Student: Which surface of the target does this binder cover? The target is a putative redox protein from Clostridia, a regulator of disulfide bond formation, or possibly one domain of it.

Target sequence: MRITVKHAGGMAFEGMGHSGESVKISSSTAVSEHLGASPMELVLMGVAGCSGIDIVSILEKMRVNYEKFEIYVDGQRAEEHPKVFTDIQVVYQFWGNDLPEEKISRAIELSFNKYCSVIHTVNKVAQVSYKYEVHSQNS

Starting nanobody: QVQLQESGGGLVQAGGSLRLSCAASGNISGIARMGWYRQAPGKEREFVAGIGKKLTDYADSVKGRFTISRDNAKNTVYLQMNSLKPEDTAVYYCAAREFLKPWSYWGQGTQVTVSS

Predicted starting complex, target first:
């Protein structure tokens, strides 16, 4: 697997994956409205995206229907350089009617503990945990 | 509440060794990392070493000389300090923090004095 990341002037970079779609990358200290995500934010986005894709696939096979799915990822960094992540928490959030919590919990567990390669890459350095929340919708 | 009790400080000659201990008690189930800070007279408190489930890290000034370790059965963290230098003279504070929280639990400190 190879990706390309090109310098785009200043502290900005642009990365391109196999799809041809680009991702803007910039310093966390930049103040322009045309900023991309910081490198450390991209790591957290990878955590959310990888596990999110697993969970969607698993829940589809379980025939679980939800109206909305969001993922929050919080990270804390070490005191000394290179200030790697020490703590990461993933919060999976679902909205829908009569959602089967046990199936949702199982799908999350399968991704988090077994299938998500990004979580298992970063958890060699960081302590990674998760929570989930299931919200009822009323019409 | 979390209580931290340091021990093991003292006077030692340059080149010598000391081992500090920090026992944690109370409601410790939420503690994710423990560590050591130090404060020399007239200086700000500085990080020395930290330990959690996955990561052990050190300040550059002590790498290769100091080793942090943990005994989970005793909820105790140790700082083995080798090749001590006069500039290591400080009050050493045990510290702890909960998952995703800043360092908020502190011991009373133990004095380490390294004579030349």
């Amino acid at each position: 697997m190879r990706i390309t990341v090109k310098h785009a002037g200043g502290m900005a970079f642009e990365g391109m994956g196999h799809s041809g779609e680009s991702v803007k990358i910039s310093s966390s200290t930049a103040v322009s409205e045309h900023l991309g995500a910081s490198p450390m934010e991209l790591v957290l986005m990878g955590v959310a995206g990888c596990s999110g894709i697993d969970i969607v696939s698993i829940l589809e096979k379980m025939r679980v229907n939800y109206e909305k799915f969001e993922i929050y990822v919080d990270g804390q960094r070490a005191e000394e350089h290179p200030k790697v992540f020490t703590d990461i928490q993933v919060v999976y959030q679902f909205w829908g009617n009569d959602l089967p919590e046990e199936k949702i919990s199982r799908a999350i567990e399968l991704s988090f503990n077994k299938y998500c390669s990004v979580i298992h890459t970063v958890n060699k350095v960081a302590q990674v945990s998760y929570k989930y929340e299931v919200h009822s919708q009323n019409s | 509440q979390v209580q931290l009790q340091e021990s093991g400080g003292g006077l030692v000659q340059a080149g010598g060794s000391l081992r500090l201990s920090c026992a944690a008690s109370g409601n410790i189930s939420g503690i994710a990392r423990m560590g050591w800070y130090r404060q020399a007279p007239g200086k700000e408190r500085e990080f020395v070493a930290g330990i959690g489930k996955k990561l052990t890290d050190y300040a550059d000034s002590v790498k290769g000389r100091f080793t942090i370790s943990r005994d989970n059965a005793k909820n105790t963290v140790y700082l083995q300090m080798n090749s001590l230098k006069p500039e290591d003279t400080a009050v050493y504070y045990c510290a702890a923090r909960e998952f995703l929280k800043p360092w908020s639990y502190w011991g009373q400190g133990t004095q380490v004095t390294v004579s030349s």

Tutor: It covers strands bearing the target's D74, Q76, T86, D87 and Q89, a loop with E79 and E80, and the stretch from N123 to Q127. The patch is largely polar and rich in acids. Nanobody residues are numbered sequentially, without an antibody scheme. All structures and outcomes here are computed rather than measured.

Student: Taking the starting design as the reference, is L55→H in CDR2 predicted to be good or bad for binding?

Tutor: Good. Leucine rests against the target's V84, and histidine reaches T86 as well, perhaps because a polar ring suits this mixed surface. The binder's K53 also gains contact with the target's Q127, and its D57 with A78 and E79, while its R97 leaves T86 and D87. This mutant becomes the reference.

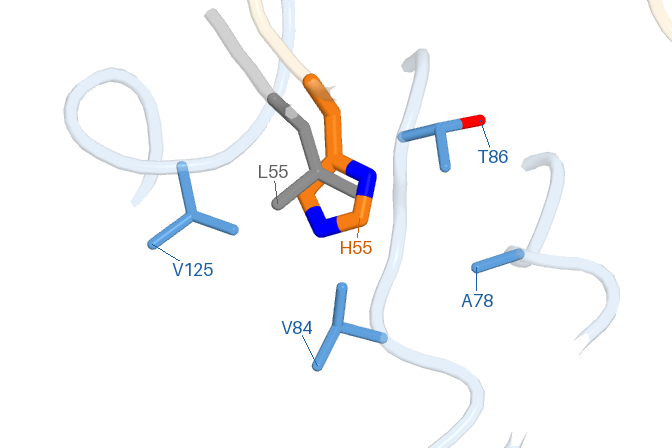
L55→H near the target's V84 and T86, with the old side chain gray, the new one orange and target residues blue. In every panel, a dashed line is a polar contact in that particular model; the description keeps to bonds found in a majority of the models.

Student: If a mutant with R97→L and L100→P in CDR3 were built, would it be expected to outbind the reference?

Tutor: Probably not; they'd be about even. Leucine keeps arginine's contact with the target's Q76 but cannot form its salt bridge to E79. Proline, lacking a backbone NH, loses the hydrogen bond from position 100 to Q76 and only grazes D74. A new salt bridge from the binder's R33 to the target's D87 may compensate. The reference stays.

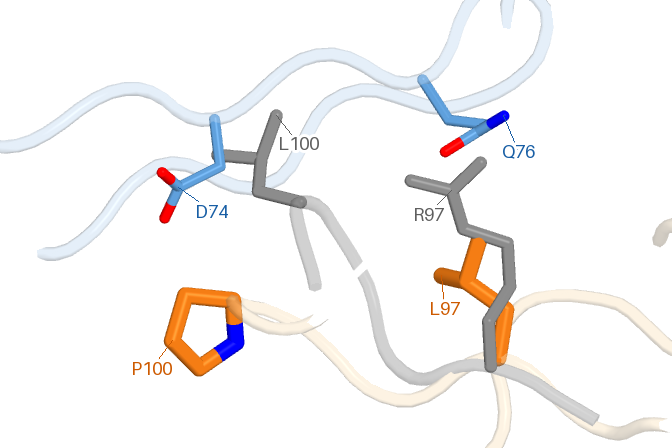
R97→L and L100→P near the target's D74 and Q76, with the old binder overlaid on the new pose.

Student: True or false: R33→V in CDR1 strengthens predicted binding.

Tutor: False; it gets much weaker. Arginine lies against the target's T86, whereas the valine mutant cannot be placed reliably on the target. A long, positive side chain may matter beside this acidic patch, though the T86 contact alone doesn't explain so large a loss.

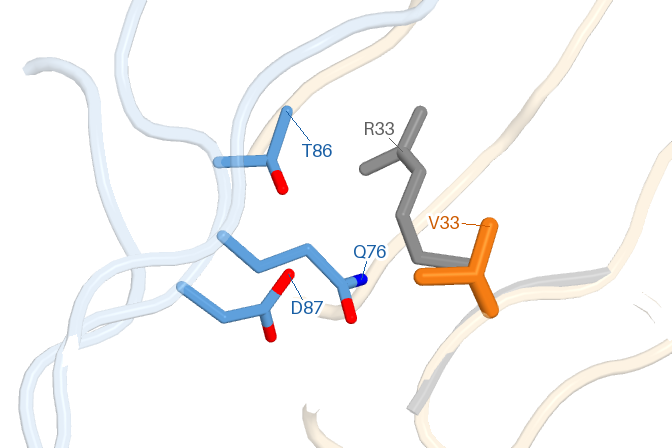
R33→V near the target's Q76, T86 and D87, with the mutant overlaid on the earlier pose.

Student: Is D57→Y in CDR2 good or bad for modelled binding?

Tutor: Very bad. Aspartate touches the target's A78 and hydrogen bonds to the backbone of E79. With tyrosine, no trustworthy binding arrangement emerges. The large ring may not fit beside that loop.

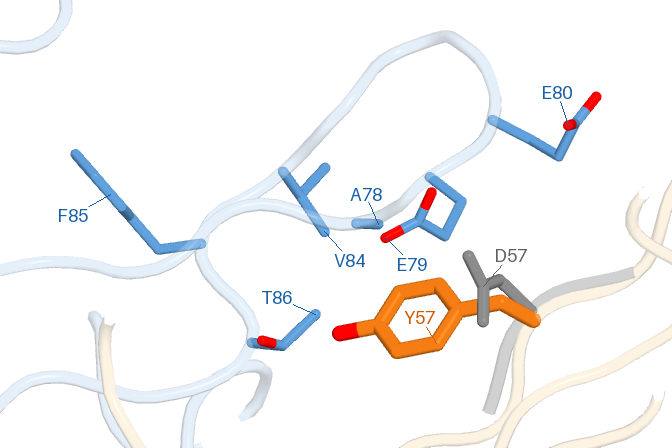
D57→Y near the target's A78, E79 and E80, with the mutant overlaid on the earlier pose.

Student: Would D57→N be expected to bind better than the reference?

Tutor: Probably not; the two come out about level. Asparagine, similar in size but neutral, still touches the target's A78 and hydrogen bonds to both E79 and E80. The binder's R33 gains a salt bridge to D87, while its framework F47 loses contact with E80. The extra polar bonds bring no net gain, so we keep aspartate.

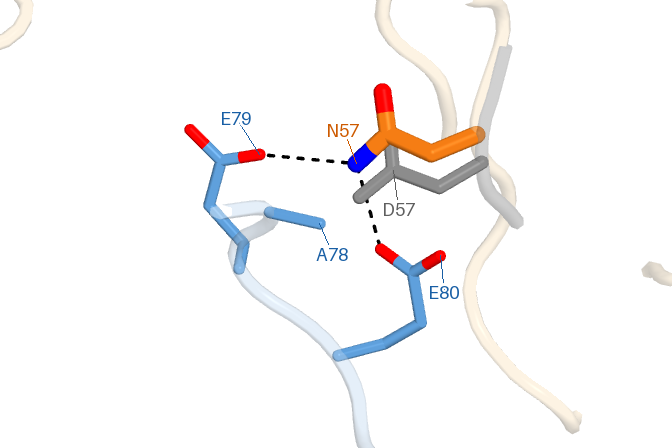
D57→N beside the target's A78, E79 and E80.

Student: True or false: A32→N in CDR1 improves computed binding.

Tutor: True. Alanine hardly reaches the target's Q76 and D87, while asparagine hydrogen bonds to both. Its amide can donate and accept hydrogen bonds, which seems well suited to a neighboring glutamine and aspartate. N32 joins the reference.

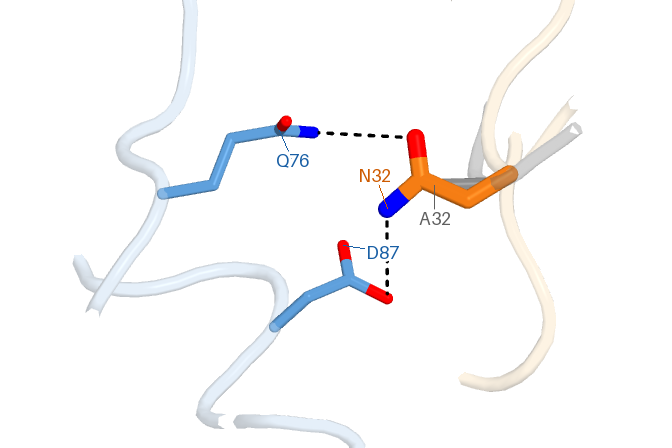
A32→N beside the target's Q76 and D87.

Student: Do the predictions make R97→N good or bad for binding?

Tutor: Bad, by a wide margin. Arginine touches the target's Q76 and pairs with E79, but asparagine makes no lasting contact, and the binder's N32 loses its bond to Q76 too. Since the earlier leucine mutant managed without the salt bridge, losing Q76 looks the likelier cause.

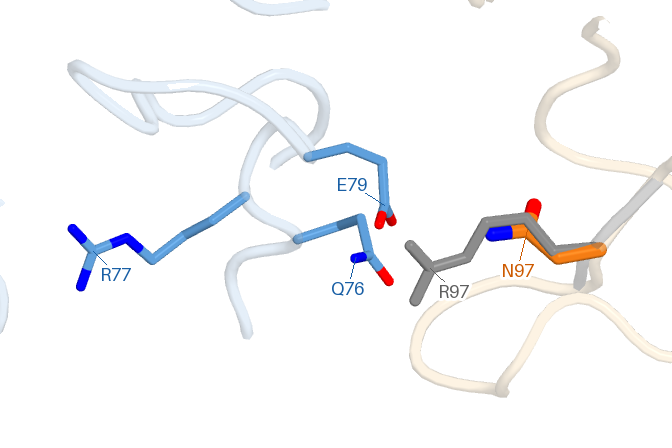
R97→N near the target's Q76, R77 and E79.

Student: If N32→Q were built, should we expect it to beat the reference?

Tutor: Probably not; it would fall short. Glutamine still hydrogen bonds to the target's D87 and leans against it, but the bond to Q76 is gone. The extra methylene apparently puts the amide out of position to serve both partners.

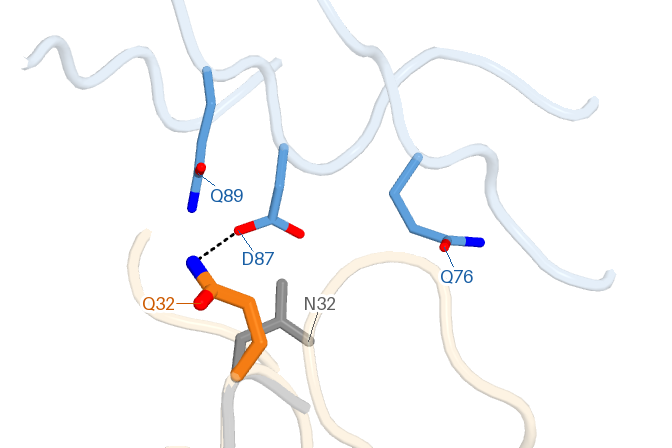
N32→Q near the target's Q76, D87 and Q89.

Student: True or false: K54→N in CDR2 tightens predicted binding.

Tutor: False; it weakens sharply. Lysine lies along the target's V125, A126 and Q127 and hydrogen bonds to the backbone of N123. Asparagine keeps that bond and adds one to the A126 backbone, but loses V125. The nonpolar stem of lysine may be worth more than another hydrogen bond.

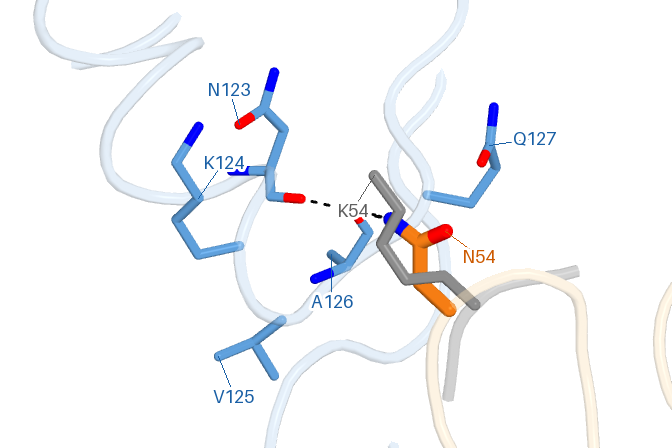
K54→N beside the target's N123 to Q127.

Student: Are D57→G and Y58→V together, both in CDR2, good or bad for predicted binding?

Tutor: Good. Glycine gives up aspartate's contacts with the target's A78 and E79 and merely brushes E80, as both tyrosine and valine do from position 58. The binder's Y37 also loses a hydrogen bond to E79, and its H55 loses contact with V84. These losses don't explain the gain. Less bulk and negative charge near an acidic loop might, but neither substitution can be credited alone. Both enter the reference.

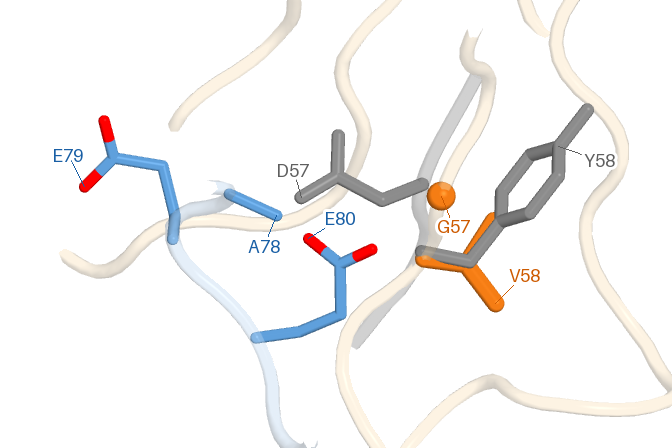
D57→G and Y58→V near the target's A78, E79 and E80.

Student: Would a T56→D mutant in CDR2 be predicted to outdo the reference?

Tutor: Probably not; they'd be roughly tied. Either side chain only skims the target's E80, so the added charge is probably too peripheral to matter. The binder's H55 regains contact with V84, without evident benefit. Threonine stays.

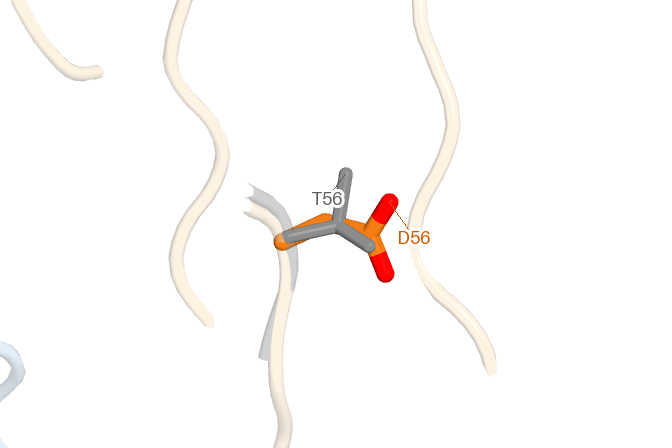
T56→D, with no target residue close enough to be drawn.

Student: True or false: V58→G strengthens modelled binding.

Tutor: False; it is essentially unchanged. Glycine, like valine, makes only glancing contact with the target's E80, suggesting that the valine side chain contributes little. The reference keeps V58.

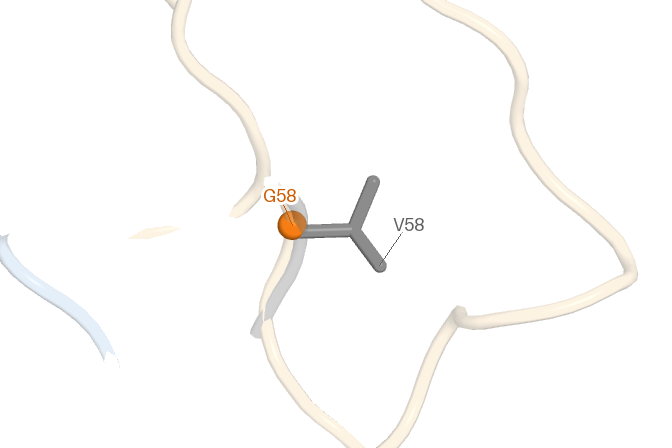
V58→G, with no target residue near enough to be shown.

Student: Is K54→S with G57→L computed to be good or bad for binding?

Tutor: Very bad. Serine trades lysine's hold on the target's N123 to Q127 for a backbone hydrogen bond to Q127. Where glycine brushed E80, leucine brushes A78 and T86. The pose shifts: the binder's H55 leaves T86 for the N123 backbone, and its F47 and R97 both lose E79. A new salt bridge from R33 to the target's D87 doesn't rescue it. Shortening 54, enlarging 57 or both could be responsible.

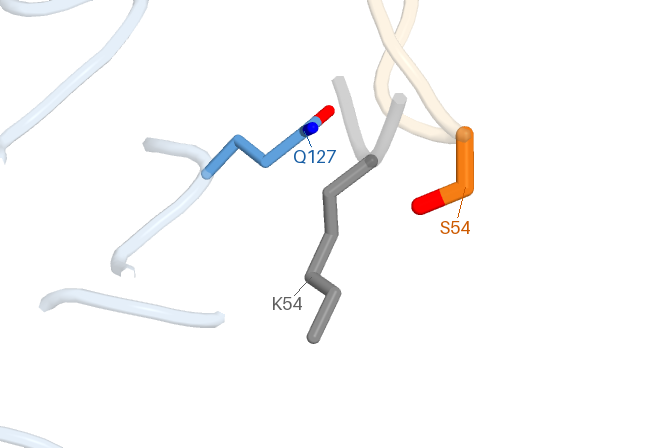
K54→S near the target's Q127, with the old binder overlaid on the new pose.

Student: Assuming R97→K were built, would it be expected to surpass the reference?

Tutor: Most likely, yes. Arginine rests against the target's Q76 and forms a salt bridge with E79. Lysine gives up the bridge and hydrogen bonds to Q76, where its compact amino group may fit more readily. This supports Q76 as the more important partner. K97 is carried forward.

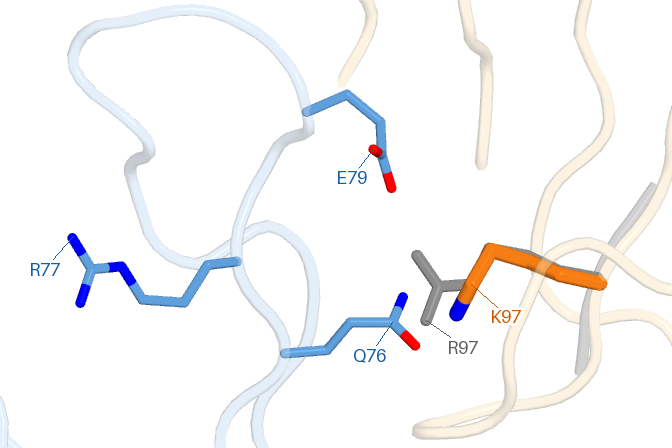
R97→K near the target's Q76, R77 and E79.

Student: True or false: K54→V raises predicted affinity.

Tutor: False; it falls, though less steeply than with asparagine. Valine preserves contact with the target's V125, A126 and Q127 but cannot hydrogen bond to the N123 backbone. Nonpolar contact seems to do much of lysine's work, with its charged tip supplying the rest.

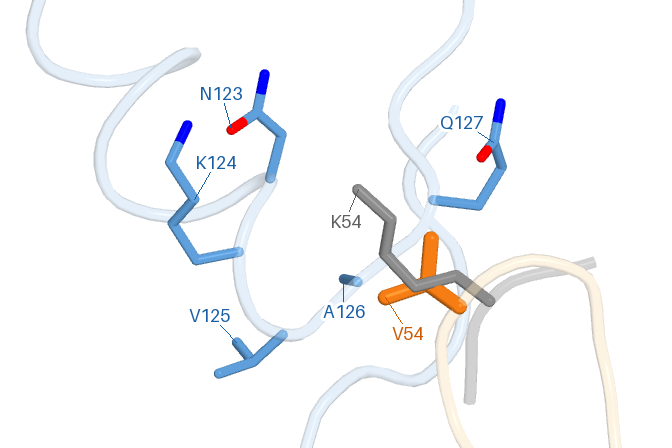
K54→V beside the target's N123 to Q127.

Student: Is H55→W good or bad for expected binding?

Tutor: Decidedly bad. Histidine sits against the target's T86, while tryptophan also spreads over A78, E79 and E80 and hydrogen bonds to E80. However, the binder's R33 moves from T86 toward Q76, R77 and E79, and its F47 loses E80. The larger ring may win its contacts by displacing its neighbors.

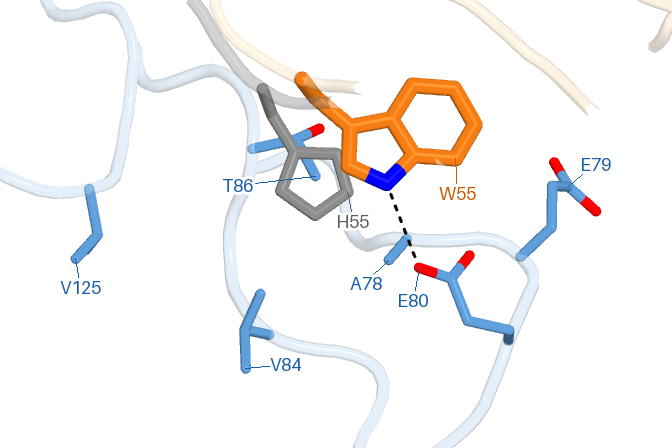
H55→W near the target's A78, E79, E80 and T86.

Student: Would K54→G be predicted to bind more tightly than the reference?

Tutor: Probably not; it would fall far short. Glycine loses lysine's bond to the target's N123 and its bed along V125 to Q127, scarcely touching K124 and V125. The binder's N32 and F99 also lose Q76. New contacts, including a salt bridge from K97 to the target's D87, don't make up for it. Lysine may help position the whole binder.

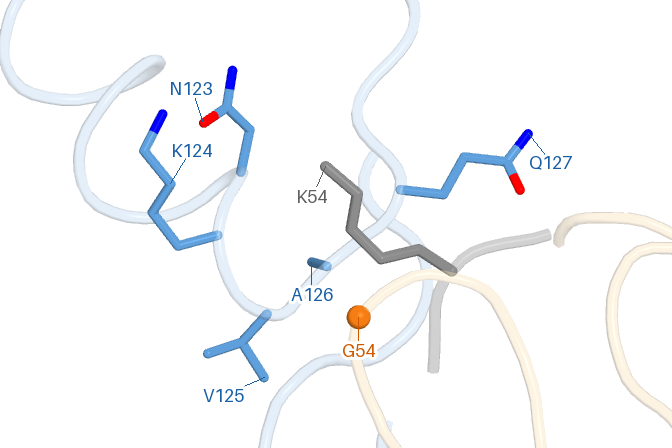
K54→G beside the target's N123 to Q127.

Student: True or false: H55→L with K97→R strengthens computed binding.

Tutor: False; it becomes far weaker. Leucine keeps histidine's contact with the target's T86 and adds V125. Arginine restores the E79 salt bridge but touches Q76 without lysine's hydrogen bond. Each reverses an earlier gain, so both may contribute, and the reference is unchanged.

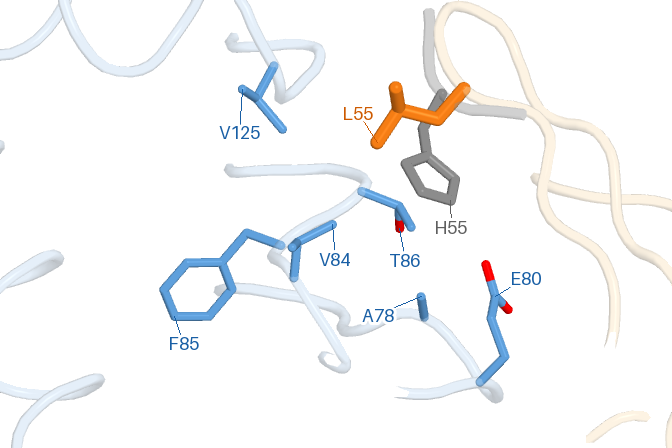
H55→L near the target's V84, T86 and V125.

Student: Which design is best overall?

Tutor: The one carrying A32→N, L55→H, D57→G, Y58→V and R97→K. It is predicted to bind far better than the starting nanobody, with a confidently modelled interface.

Final sequence: QVQLQESGGGLVQAGGSLRLSCAASGNISGINRMGWYRQAPGKEREFVAGIGKKHTGVADSVKGRFTISRDNAKNTVYLQMNSLKPEDTAVYYCAAKEFLKPWSYWGQGTQVTVSS

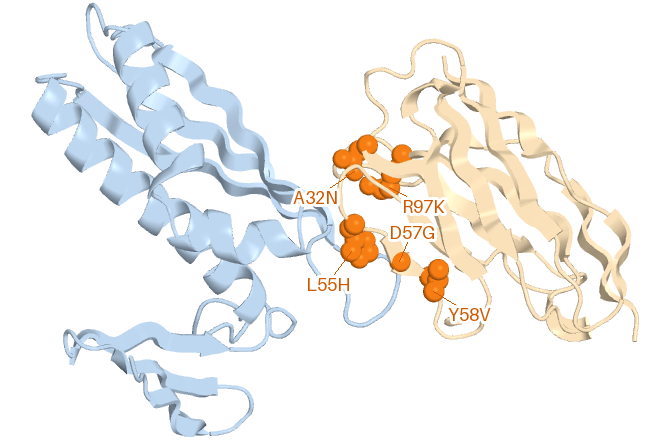
The final complex, with the target pale blue, the binder pale orange and side chains that differ from the start as orange spheres.

Student: So what does this target want from a binder?

Tutor: The predictions favor well-placed hydrogen bonds around the target's Q76 and D87: asparagine at binder position 32 to reach both, and lysine at 97 to reach Q76. They favor lysine at 54, lying along the target's V125 to Q127 and bonding to the N123 backbone, with arginine at 33 and histidine at 55 against T86.

The binder's F99 and L100 cover the strand surface around D74 and Q76, and its F47 and W103 meet the E79 loop, though none was changed on its own. Glycine at 57 does well paired with valine at 58, while 56 and 58 appear tolerant.

The predictions argue against shortening 33 or 54, lengthening the amide at 32, asparagine at 97, and bulky rings at 55 or 57. Even on this acidic surface, an extra salt bridge or hydrogen bond is no guarantee of better predicted binding.